The target is an MmcQ/YjbR family DNA-binding protein.

Target sequence: MAVARDPLARVRKLVAALPETSERLSHGAPTFWGGKRTFASFAANHHGDGRVALWCKLPPGAQEALVEADAELFFVPPYVGPSGWVGIRLDREVDWGVVAGLLEEGWRMVAPRRALEALDARREARARAGARGERTAPAAVRARSPGGRAGRRTGPLR

Starting minibinder sequence: MEYTRRDLFVAALLLYAIRKRAEGKDPKALKKLVEWLERYYPEEFKKIVKEFGLEKEVEEIKR

Predicted complex (target, then binder):
């Protein structure tokens, strides 16, 4: 739909949901680490190129496939391009579900195994809770007169 | 059916490829993208194709 007003903030939120990540500047760019290795970098106007983009580490073949499919959105980033990273422009309309997926796939390539297992376990627990209708807290709050959140379908799974 | 983040990522890119093919975009590039998805996410790809009923579209892209 519209171009995101603060794409860096959206990237940071997505990365924060992944276990054992950190952020620090690398060559002036916010760069994201899964444990001891980088998997993404936020590149705003890199060397005057006028782009706002995310560079993500991806599995072999992904860069070619994505860039060939849509060169207006995906590109080969400088420096890390030869290592198979892909750039995605965030200064245009983009599916943020795709961006979230790119970040997670890059993170899975570098993160420690315990971090991978932690995310998978968290998601399995949420899936079981959702299947049993347990996404709201146990109704220890039996006395909540209007039913508050329990009656409002505001949880992550309804 | 409940979908993981990876399921949704695969679905988004597969549906994107199908839409671009219908728009007459580069069939070789879109075939390559679909084949890459199937190679790297085989269980998710199979699930999404079955659940969304995309077997015919995938077959056409891969030709």
């Amino acid at each position: 739909m519209a171009v995101a007003r603060d794409p860096l903030a959206r990237v940071r939120k997505l990365v924060a949901a992944l276990p054992e990540t950190s952020e620090r500047l690398s060559h002036g760019a916010p760069t994201f680490w899964g444990g001891k290795r980088t998997f993404a970098s936020f590149a705003a106007n890199h060397h005057g190129d006028g782009r706002v983009a995310l560079w993500c580490k991806l599995p072999p073949g992904a860069q070619e496939a994505l860039v060939e499919a849509d060169a207006e959105l995906f590109f080969v980033p400088p420096y890390v391009g030869p290592s198979g990273w892909v750039g995605i422009r965030l200064d245009r309309e983009v599916d943020w579900g795709v961006v979230a997926g790119l970040l997670e796939e890059g993170w899975r390539m570098v993160a420690p195994r315990r971090a991978l297992e932690a995310l998978d376990a968290r998601r399995e627990a949420r899936a079981r809770a959702g299947a049993r209708g347990e996404r709201t807290a146990p109704a220890a709050v039996r006395a909540r007169s209007p039913g508050g959140r329990a009656g409002r379908r505001t949880g992550p799974l309804r | 059916m409940e979908y993981t983040r990876r399921d949704l990522f695969v679905a988004a890119l597969l549906l994107y490829a199908i839409r671009k093919r219908a728009e007459g975009k580069d069939p070789k590039a879109l075939k390559k993208l679909v084949e890459w998805l199937e190679r790297y996410y085989p269980e998710e790809f199979k699930k999404i194709v079955k659940e969304f009923g995309l077997e015919k579209e995938v077959e056409e892209i891969k030709r």

All the structures and binding effects described here are computed, not measured.

## Trial 1: E2R

The binder's Glu2, in the loop before helix 1, rests against the target's Ala127. What does reversing its charge with E2R do?

Result: Predicted binding is about the same, so the starting design remains the current lead. The binder shifts and Arg2 only grazes the target's Gly130, which suggests that charge matters little here.

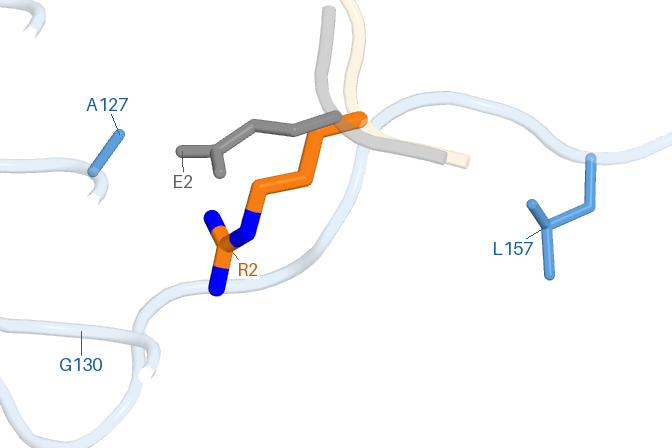
E2R with target residues Ala127, Gly130 and Leu157, showing the old side chain in gray, the new one in orange and the target in blue. The close-ups each come from a single predicted structure, whose polar contacts are dashed; the text goes by what most predictions agree on, which may be fewer bonds.

## Trial 2: R5W+Y40W

The binder's Arg5, on helix 1, lies against the target's Ala100 and Glu104, near the like charge of Arg123. On helix 2, Tyr40 covers the target's Pro59 and Pro60 and hydrogen-bonds to the Pro60 backbone. How does R5W+Y40W fare?

Result: It scores below the current lead. Trp5 only brushes Glu104 and Arg123, while Trp40 keeps the prolines but loses the hydrogen bond. The bulky rings seem to add little useful contact, though either change could be responsible.

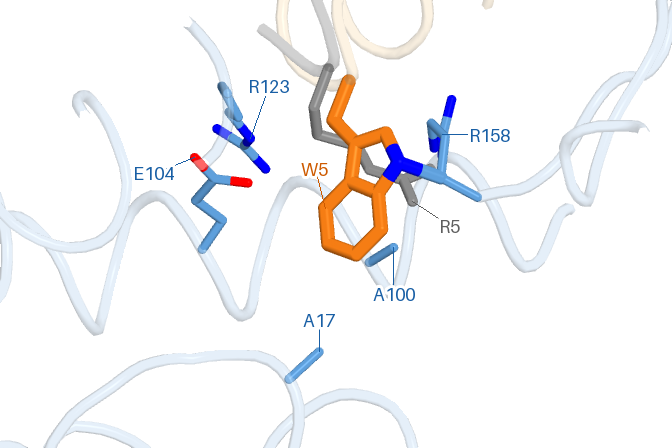
R5W with target residues including Ala100, Glu104 and Arg123.

## Trial 3: A29Q

Ala29, on the binder's helix 2, touches the target's Glu68. What happens when A29Q puts a longer, polar side chain there?

Result: Predicted binding is much stronger, and this becomes the current lead. Gln29 still meets Glu68, and its backbone hydrogen-bonds to that of the target's Ala69. The binder also repositions: its Lys20 forms a salt bridge with the target's Asp70, and its Lys25 reaches Ala69. The gain may owe more to this new seating than to the glutamine side chain itself.

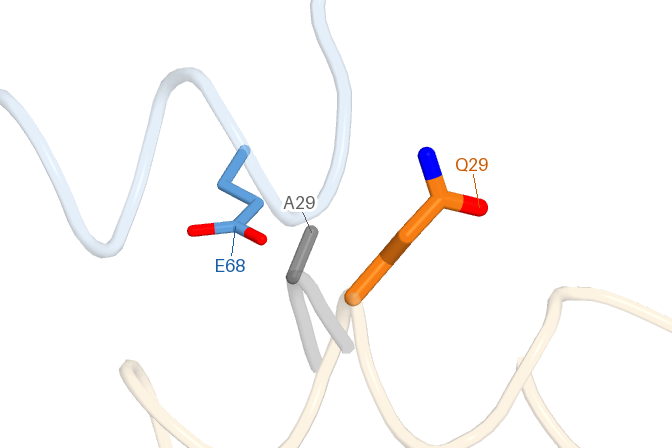
A29Q with the target's Glu68, the old binder overlaid on the new pose.

## Trial 4: L33K

One helical turn along, the binder's Leu33 nestles against the target's Ala65, Leu66 and Ala69. What is the effect of L33K?

Result: The variant scores far below the current lead and cannot be placed reliably on the target. This patch is nonpolar, so lysine would probably have to shed water with no partner for its charge.

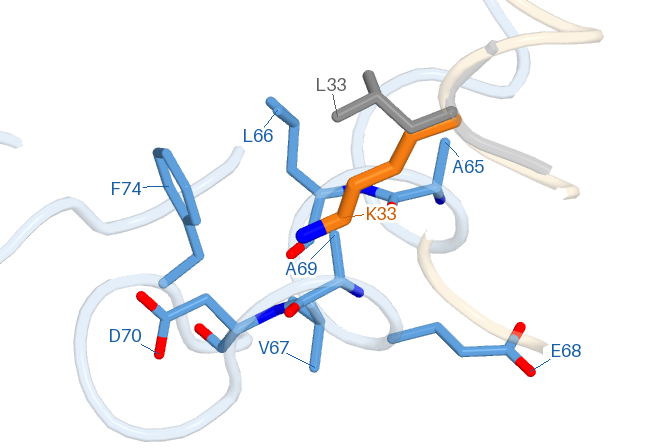
L33K overlaid on the earlier pose, with target residues including Ala65, Leu66 and Ala69.

## Trial 5: W36V+Y41N

On helix 2, the binder's Trp36 spans the target's Pro59, Gly61, Ala62 and Ala65 and hydrogen-bonds to the Pro60 backbone. In the following loop, Tyr41 leans on the target's Glu105 and hydrogen-bonds to it. What comes of shrinking both with W36V+Y41N?

Result: Predicted binding is much weaker, with no trustworthy bound arrangement. The shorter side chains probably cannot reach what the rings covered, but this trial cannot divide the loss between them.

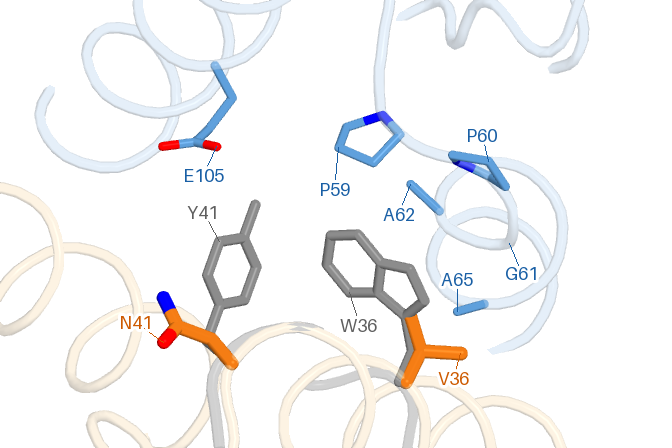
W36V+Y41N overlaid on the earlier pose, with target residues including Pro59, Pro60 and Glu105.

## Trial 6: F9S

Phe9, on the binder's helix 1, sits against the target's Gly101, Leu102 and Glu105. How does a small polar replacement, F9S, compare?

Result: It falls far below the current lead. Ser9 keeps only a faint contact with Gly101. Glycine leaves an opening on a helix surface that a large nonpolar side chain can fill, and serine likely leaves it empty.

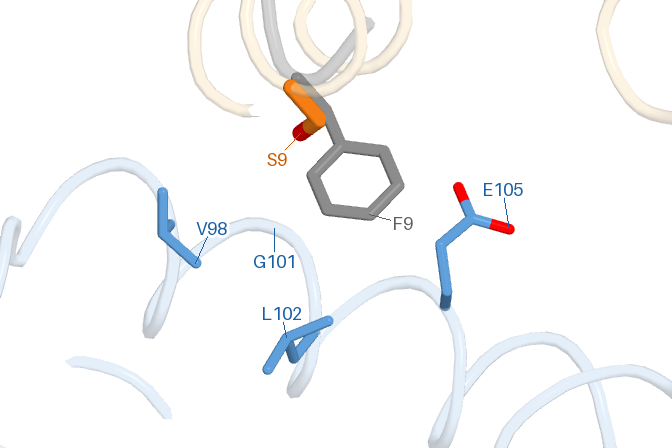
F9S with the target's Val98, Gly101, Leu102 and Glu105.

## Trial 7: W36V

The binder's Trp36 lies across the target from Pro59 to Ala65. What does W36V do alone, with the binder's Tyr41 left in place?

Result: Predicted binding is again much weaker, and no dependable pose emerges. This change is enough for a large loss, probably because short, branched valine cannot cover the surface around Gly61 as a flat ring does.

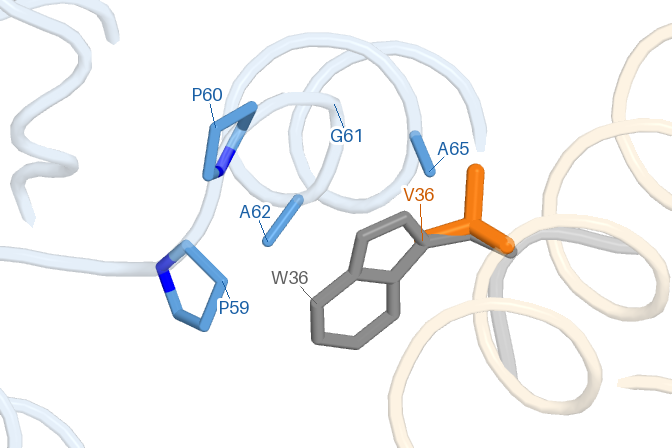
W36V with the target's Pro59, Pro60, Gly61, Ala62 and Ala65.

## Trial 8: K20E

Lys20, on the binder's helix 1, makes a salt bridge with the target's Asp70. What follows from K20E?

Result: The design scores far below the current lead. Glu20 puts a negative charge beside Asp70, and the binder shifts, its Lys25 leaving the target's Ala69. Turning attraction into repulsion is the likely cause.

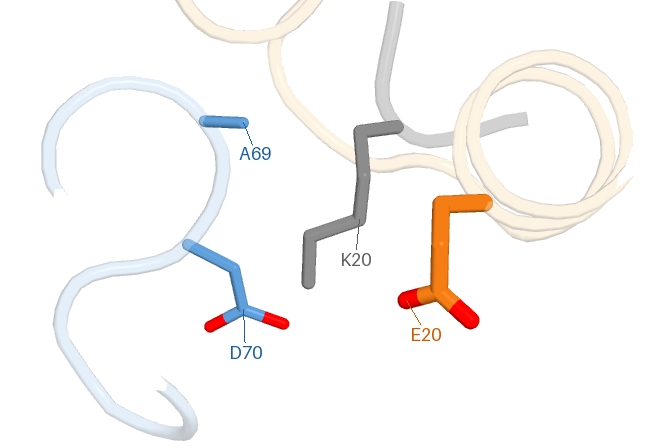
K20E with the target's Ala69 and Asp70.

## Trial 9: E2N+L8D

The binder's Glu2 now only skims the target's Ala127, and Leu8, on helix 1, has no consistent partner on the target. Where does E2N+L8D land?

Result: It scores above the current lead and replaces it. Asn2 makes no lasting contact, while Asp8 meets the target's Pro138. In the adjusted pose, the binder's Arg5 and Leu13 touch the target's Glu104 and Leu66, respectively. That added packing may explain the gain, but neither change can be credited alone.

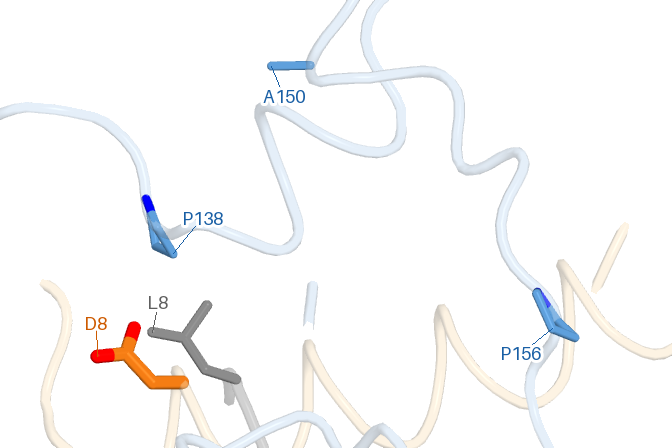
L8D with the target's Pro138, Ala150 and Pro156.

## Trial 10: F9Y

The binder's Phe9 still contacts the target's Gly101, Leu102 and Glu105. What does adding a hydroxyl through F9Y do?

Result: Predicted binding is much weaker. Tyr9 touches the same residues, but the binder moves and its Leu13 loses the target's Leu66. The contacts hardly explain so large a drop, though the hydroxyl may be awkward to bury.

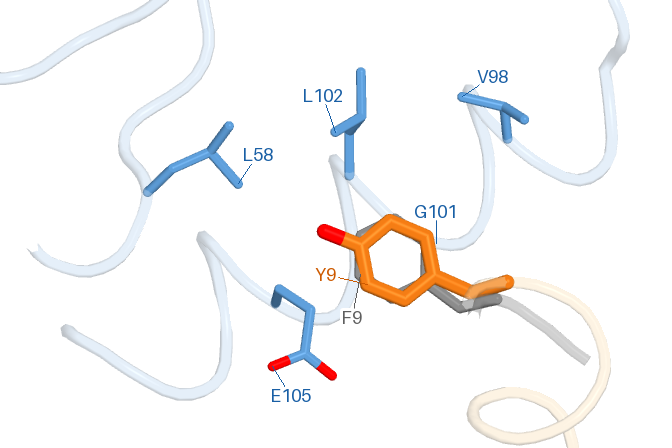
F9Y with target residues including Gly101, Leu102 and Glu105.

## Trial 11: A12R

Ala12, on the binder's helix 1, only just reaches the target's Asp95, Val98 and Ala140. How does A12R affect the design?

Result: Predicted binding is stronger, making this the current lead. Arg12 lies along the target's Asp95, Gly97 and Val98 and forms a salt bridge with Asp95. Its reach and charge appear to outweigh losses elsewhere, including the hydrogen bond from the binder's Tyr40 to the target's Pro60.

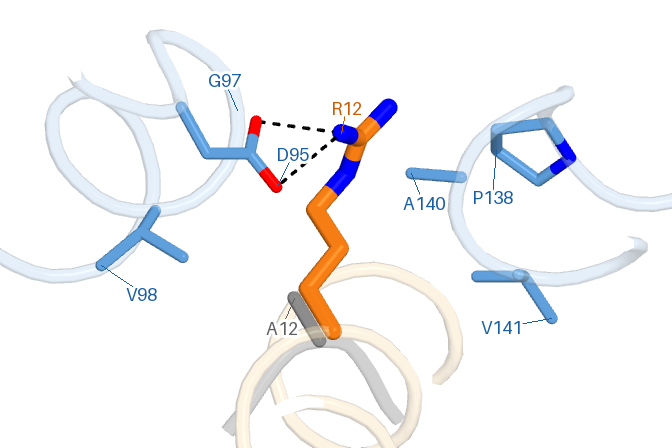
A12R with target residues including Asp95, Gly97 and Val98.

## Trial 12: D8P+R12Q

The binder's Asp8 no longer holds a target contact, while its Arg12 pairs with the target's Asp95. What happens with D8P+R12Q?

Result: The pair scores below the current lead. Gln12 keeps the target's Gly97 and Val98 but loses Asp95, and the binder's Leu13 slips off Val98. The missing salt bridge is a plausible cause, although proline could also strain helix 1.

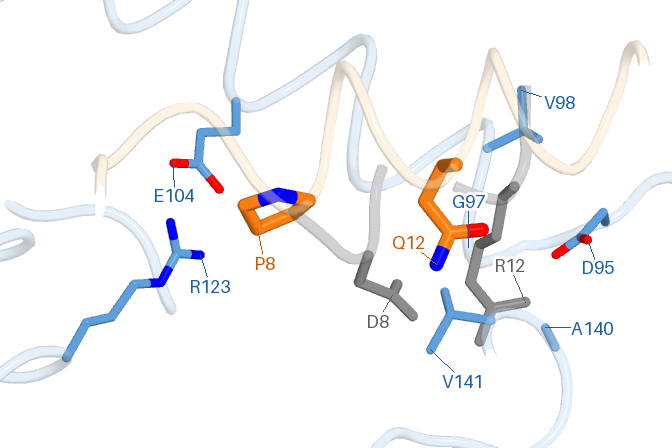
D8P+R12Q with target residues including Asp95, Val98, Glu104 and Arg123.

## Trial 13: Q29A

The binder's Gln29 rests on the target's Glu68. What if Q29A restores the original alanine?

Result: Predicted binding is essentially unchanged, and Gln29 stays. Ala29 makes a backbone hydrogen bond with the target's Ala69, so that bond does not require glutamine. The changes adopted since trial 3 may now help hold the binder in place.

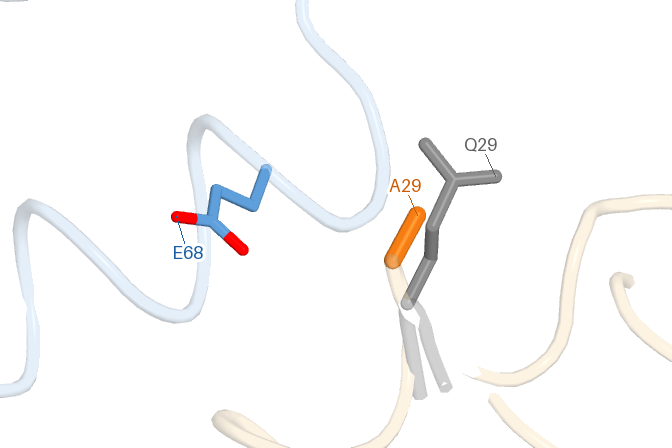
Q29A with the target's Glu68.

## Trial 14: W36F

The binder's Trp36 covers the target's Pro59, Gly61 and Ala62 and hydrogen-bonds to the Pro60 backbone. How does the smaller ring of W36F perform?

Result: It scores level with the current lead and is not adopted. Phe36 keeps the packing without the hydrogen bond, while the binder's Tyr40 regains its own bond to Pro60. Set beside valine, this suggests that a broad ring is what matters most.

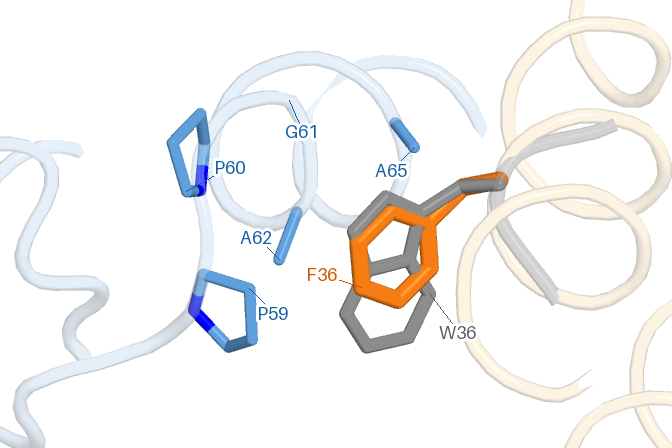
W36F with target residues including Pro59, Gly61 and Ala62.

## Trial 15: M1Q

Met1, at the binder's tip, has no regular contact with the target. Does M1Q make a difference?

Result: Predicted binding holds about steady, so Met1 remains. Gln1 is just as unengaged. Elsewhere the binder's Tyr3 reaches the target's Thr136, and its Arg12 meets the target's Val141 while nearing the like charge of Arg144, with no evident net benefit.

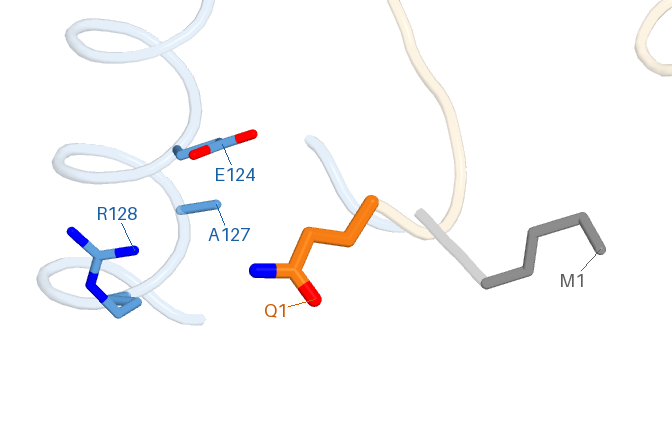
M1Q with the target's Glu124, Ala127 and Arg128, the old binder overlaid on the new pose.

## Trial 16: Y16S+W36F

Tyr16, on the binder's helix 1, touches and hydrogen-bonds to the target's Asp70, while Trp36 covers the target's Pro59 region. What does Y16S+W36F yield?

Result: It roughly matches the current lead, which stays. Phe36 preserves the ring's packing, but Ser16 loses touch with the target. Since W36F alone is also neutral, the Tyr16 hydrogen bond appears dispensable.

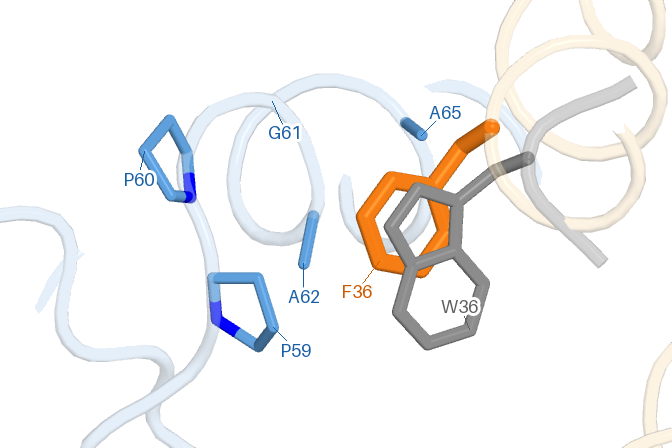
The W36F change of this pair, with target residues including Pro59, Gly61 and Ala62.

## Trial 17: L13R+F52L

The binder's Leu13, on helix 1, presses against the target's Val98, whereas Phe52, on helix 3, has no stable target contact. How does L13R+F52L turn out?

Result: Predicted binding is much weaker, and the binder's placement becomes uncertain. Arginine probably suits the nonpolar surface at Val98 poorly, but F52L could also disturb the binder's own fold.

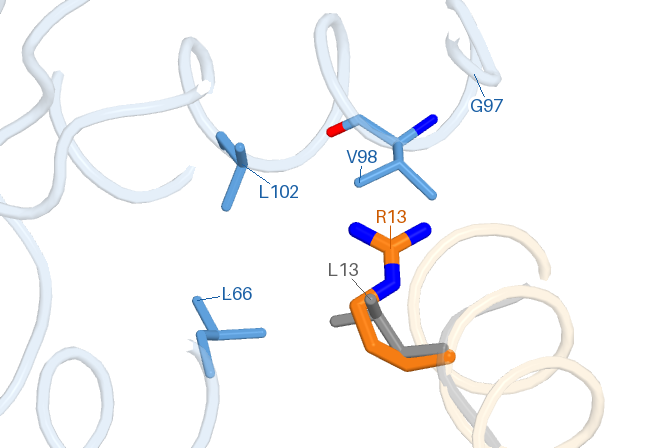
L13R overlaid on the earlier pose, with the target's Leu66, Gly97, Val98 and Leu102.

## Trial 18: F9L

The ring of the binder's Phe9 meets the target's Gly101, Leu102 and Glu105. What happens when F9L trades it for a branched side chain?

Result: The two score about equally, and Phe9 is kept. Leu9 fits against the target's Val98, Gly101 and Leu102. Given the losses with serine and tyrosine, this site seems to need nonpolar bulk, aromatic or not.

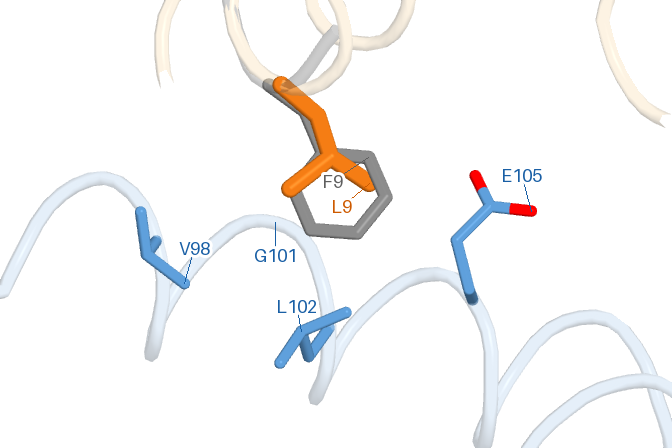
F9L with the target's Val98, Gly101, Leu102 and Glu105.

## Trial 19: R12I

The binder's Arg12 runs along the target's Gly97 and Val98 and forms a salt bridge with Asp95. What does the nonpolar swap R12I do?

Result: Predicted binding is weaker. Like glutamine, Ile12 retains Gly97 and Val98 but loses Asp95. The binder's Arg19 picks up a salt bridge to Asp95, apparently without making up the loss, which points to a preference for positive charge at position 12 itself.

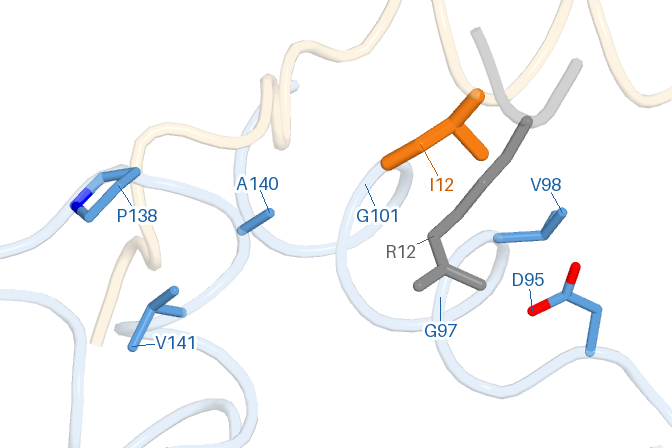
R12I with target residues including Asp95, Gly97 and Val98.

## What this target wants

The best design comes from trial 11. It carries E2N+L8D+A12R+A29Q, has a confidently modelled interface and scores far above the start.

Final sequence: MNYTRRDDFVARLLLYAIRKRAEGKDPKQLKKLVEWLERYYPEEFKKIVKEFGLEKEVEEIKR

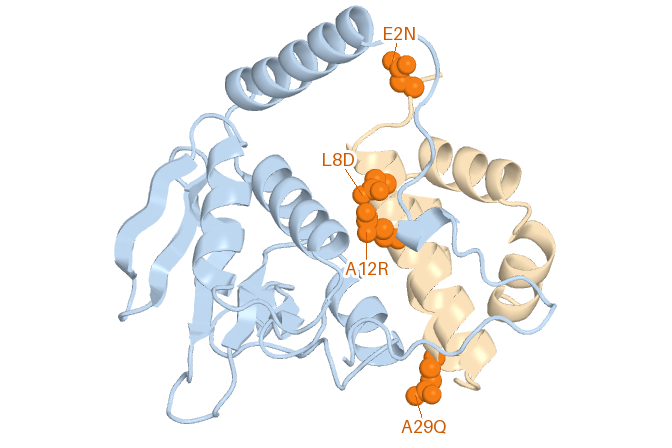
The final complex, with the target in pale blue, the binder in pale orange and side chains that differ from the start as orange spheres.

The predictions favor a nonpolar center carried by two binder helices. Position 9 suits phenylalanine or leucine against the target's Gly101 and Leu102, and position 36 suits tryptophan or phenylalanine over the target's Pro59, Gly61 and Ala62. The binder's Leu33 matches the target's Ala65, Leu66 and Ala69. Its Leu13 probably serves Val98 similarly, though it is changed only as part of a pair.

Around that center, they favor positive side chains facing the target's acids: Arg12 with Asp95, and Lys20 with Asp70. Binder positions 1, 2 and 16 look more tolerant, as does 29 once the other changes are present. The things to avoid are charge on the nonpolar patches, a polar group at position 9, a small side chain at 36, loss of the positive charge at 12 and an acid at 20.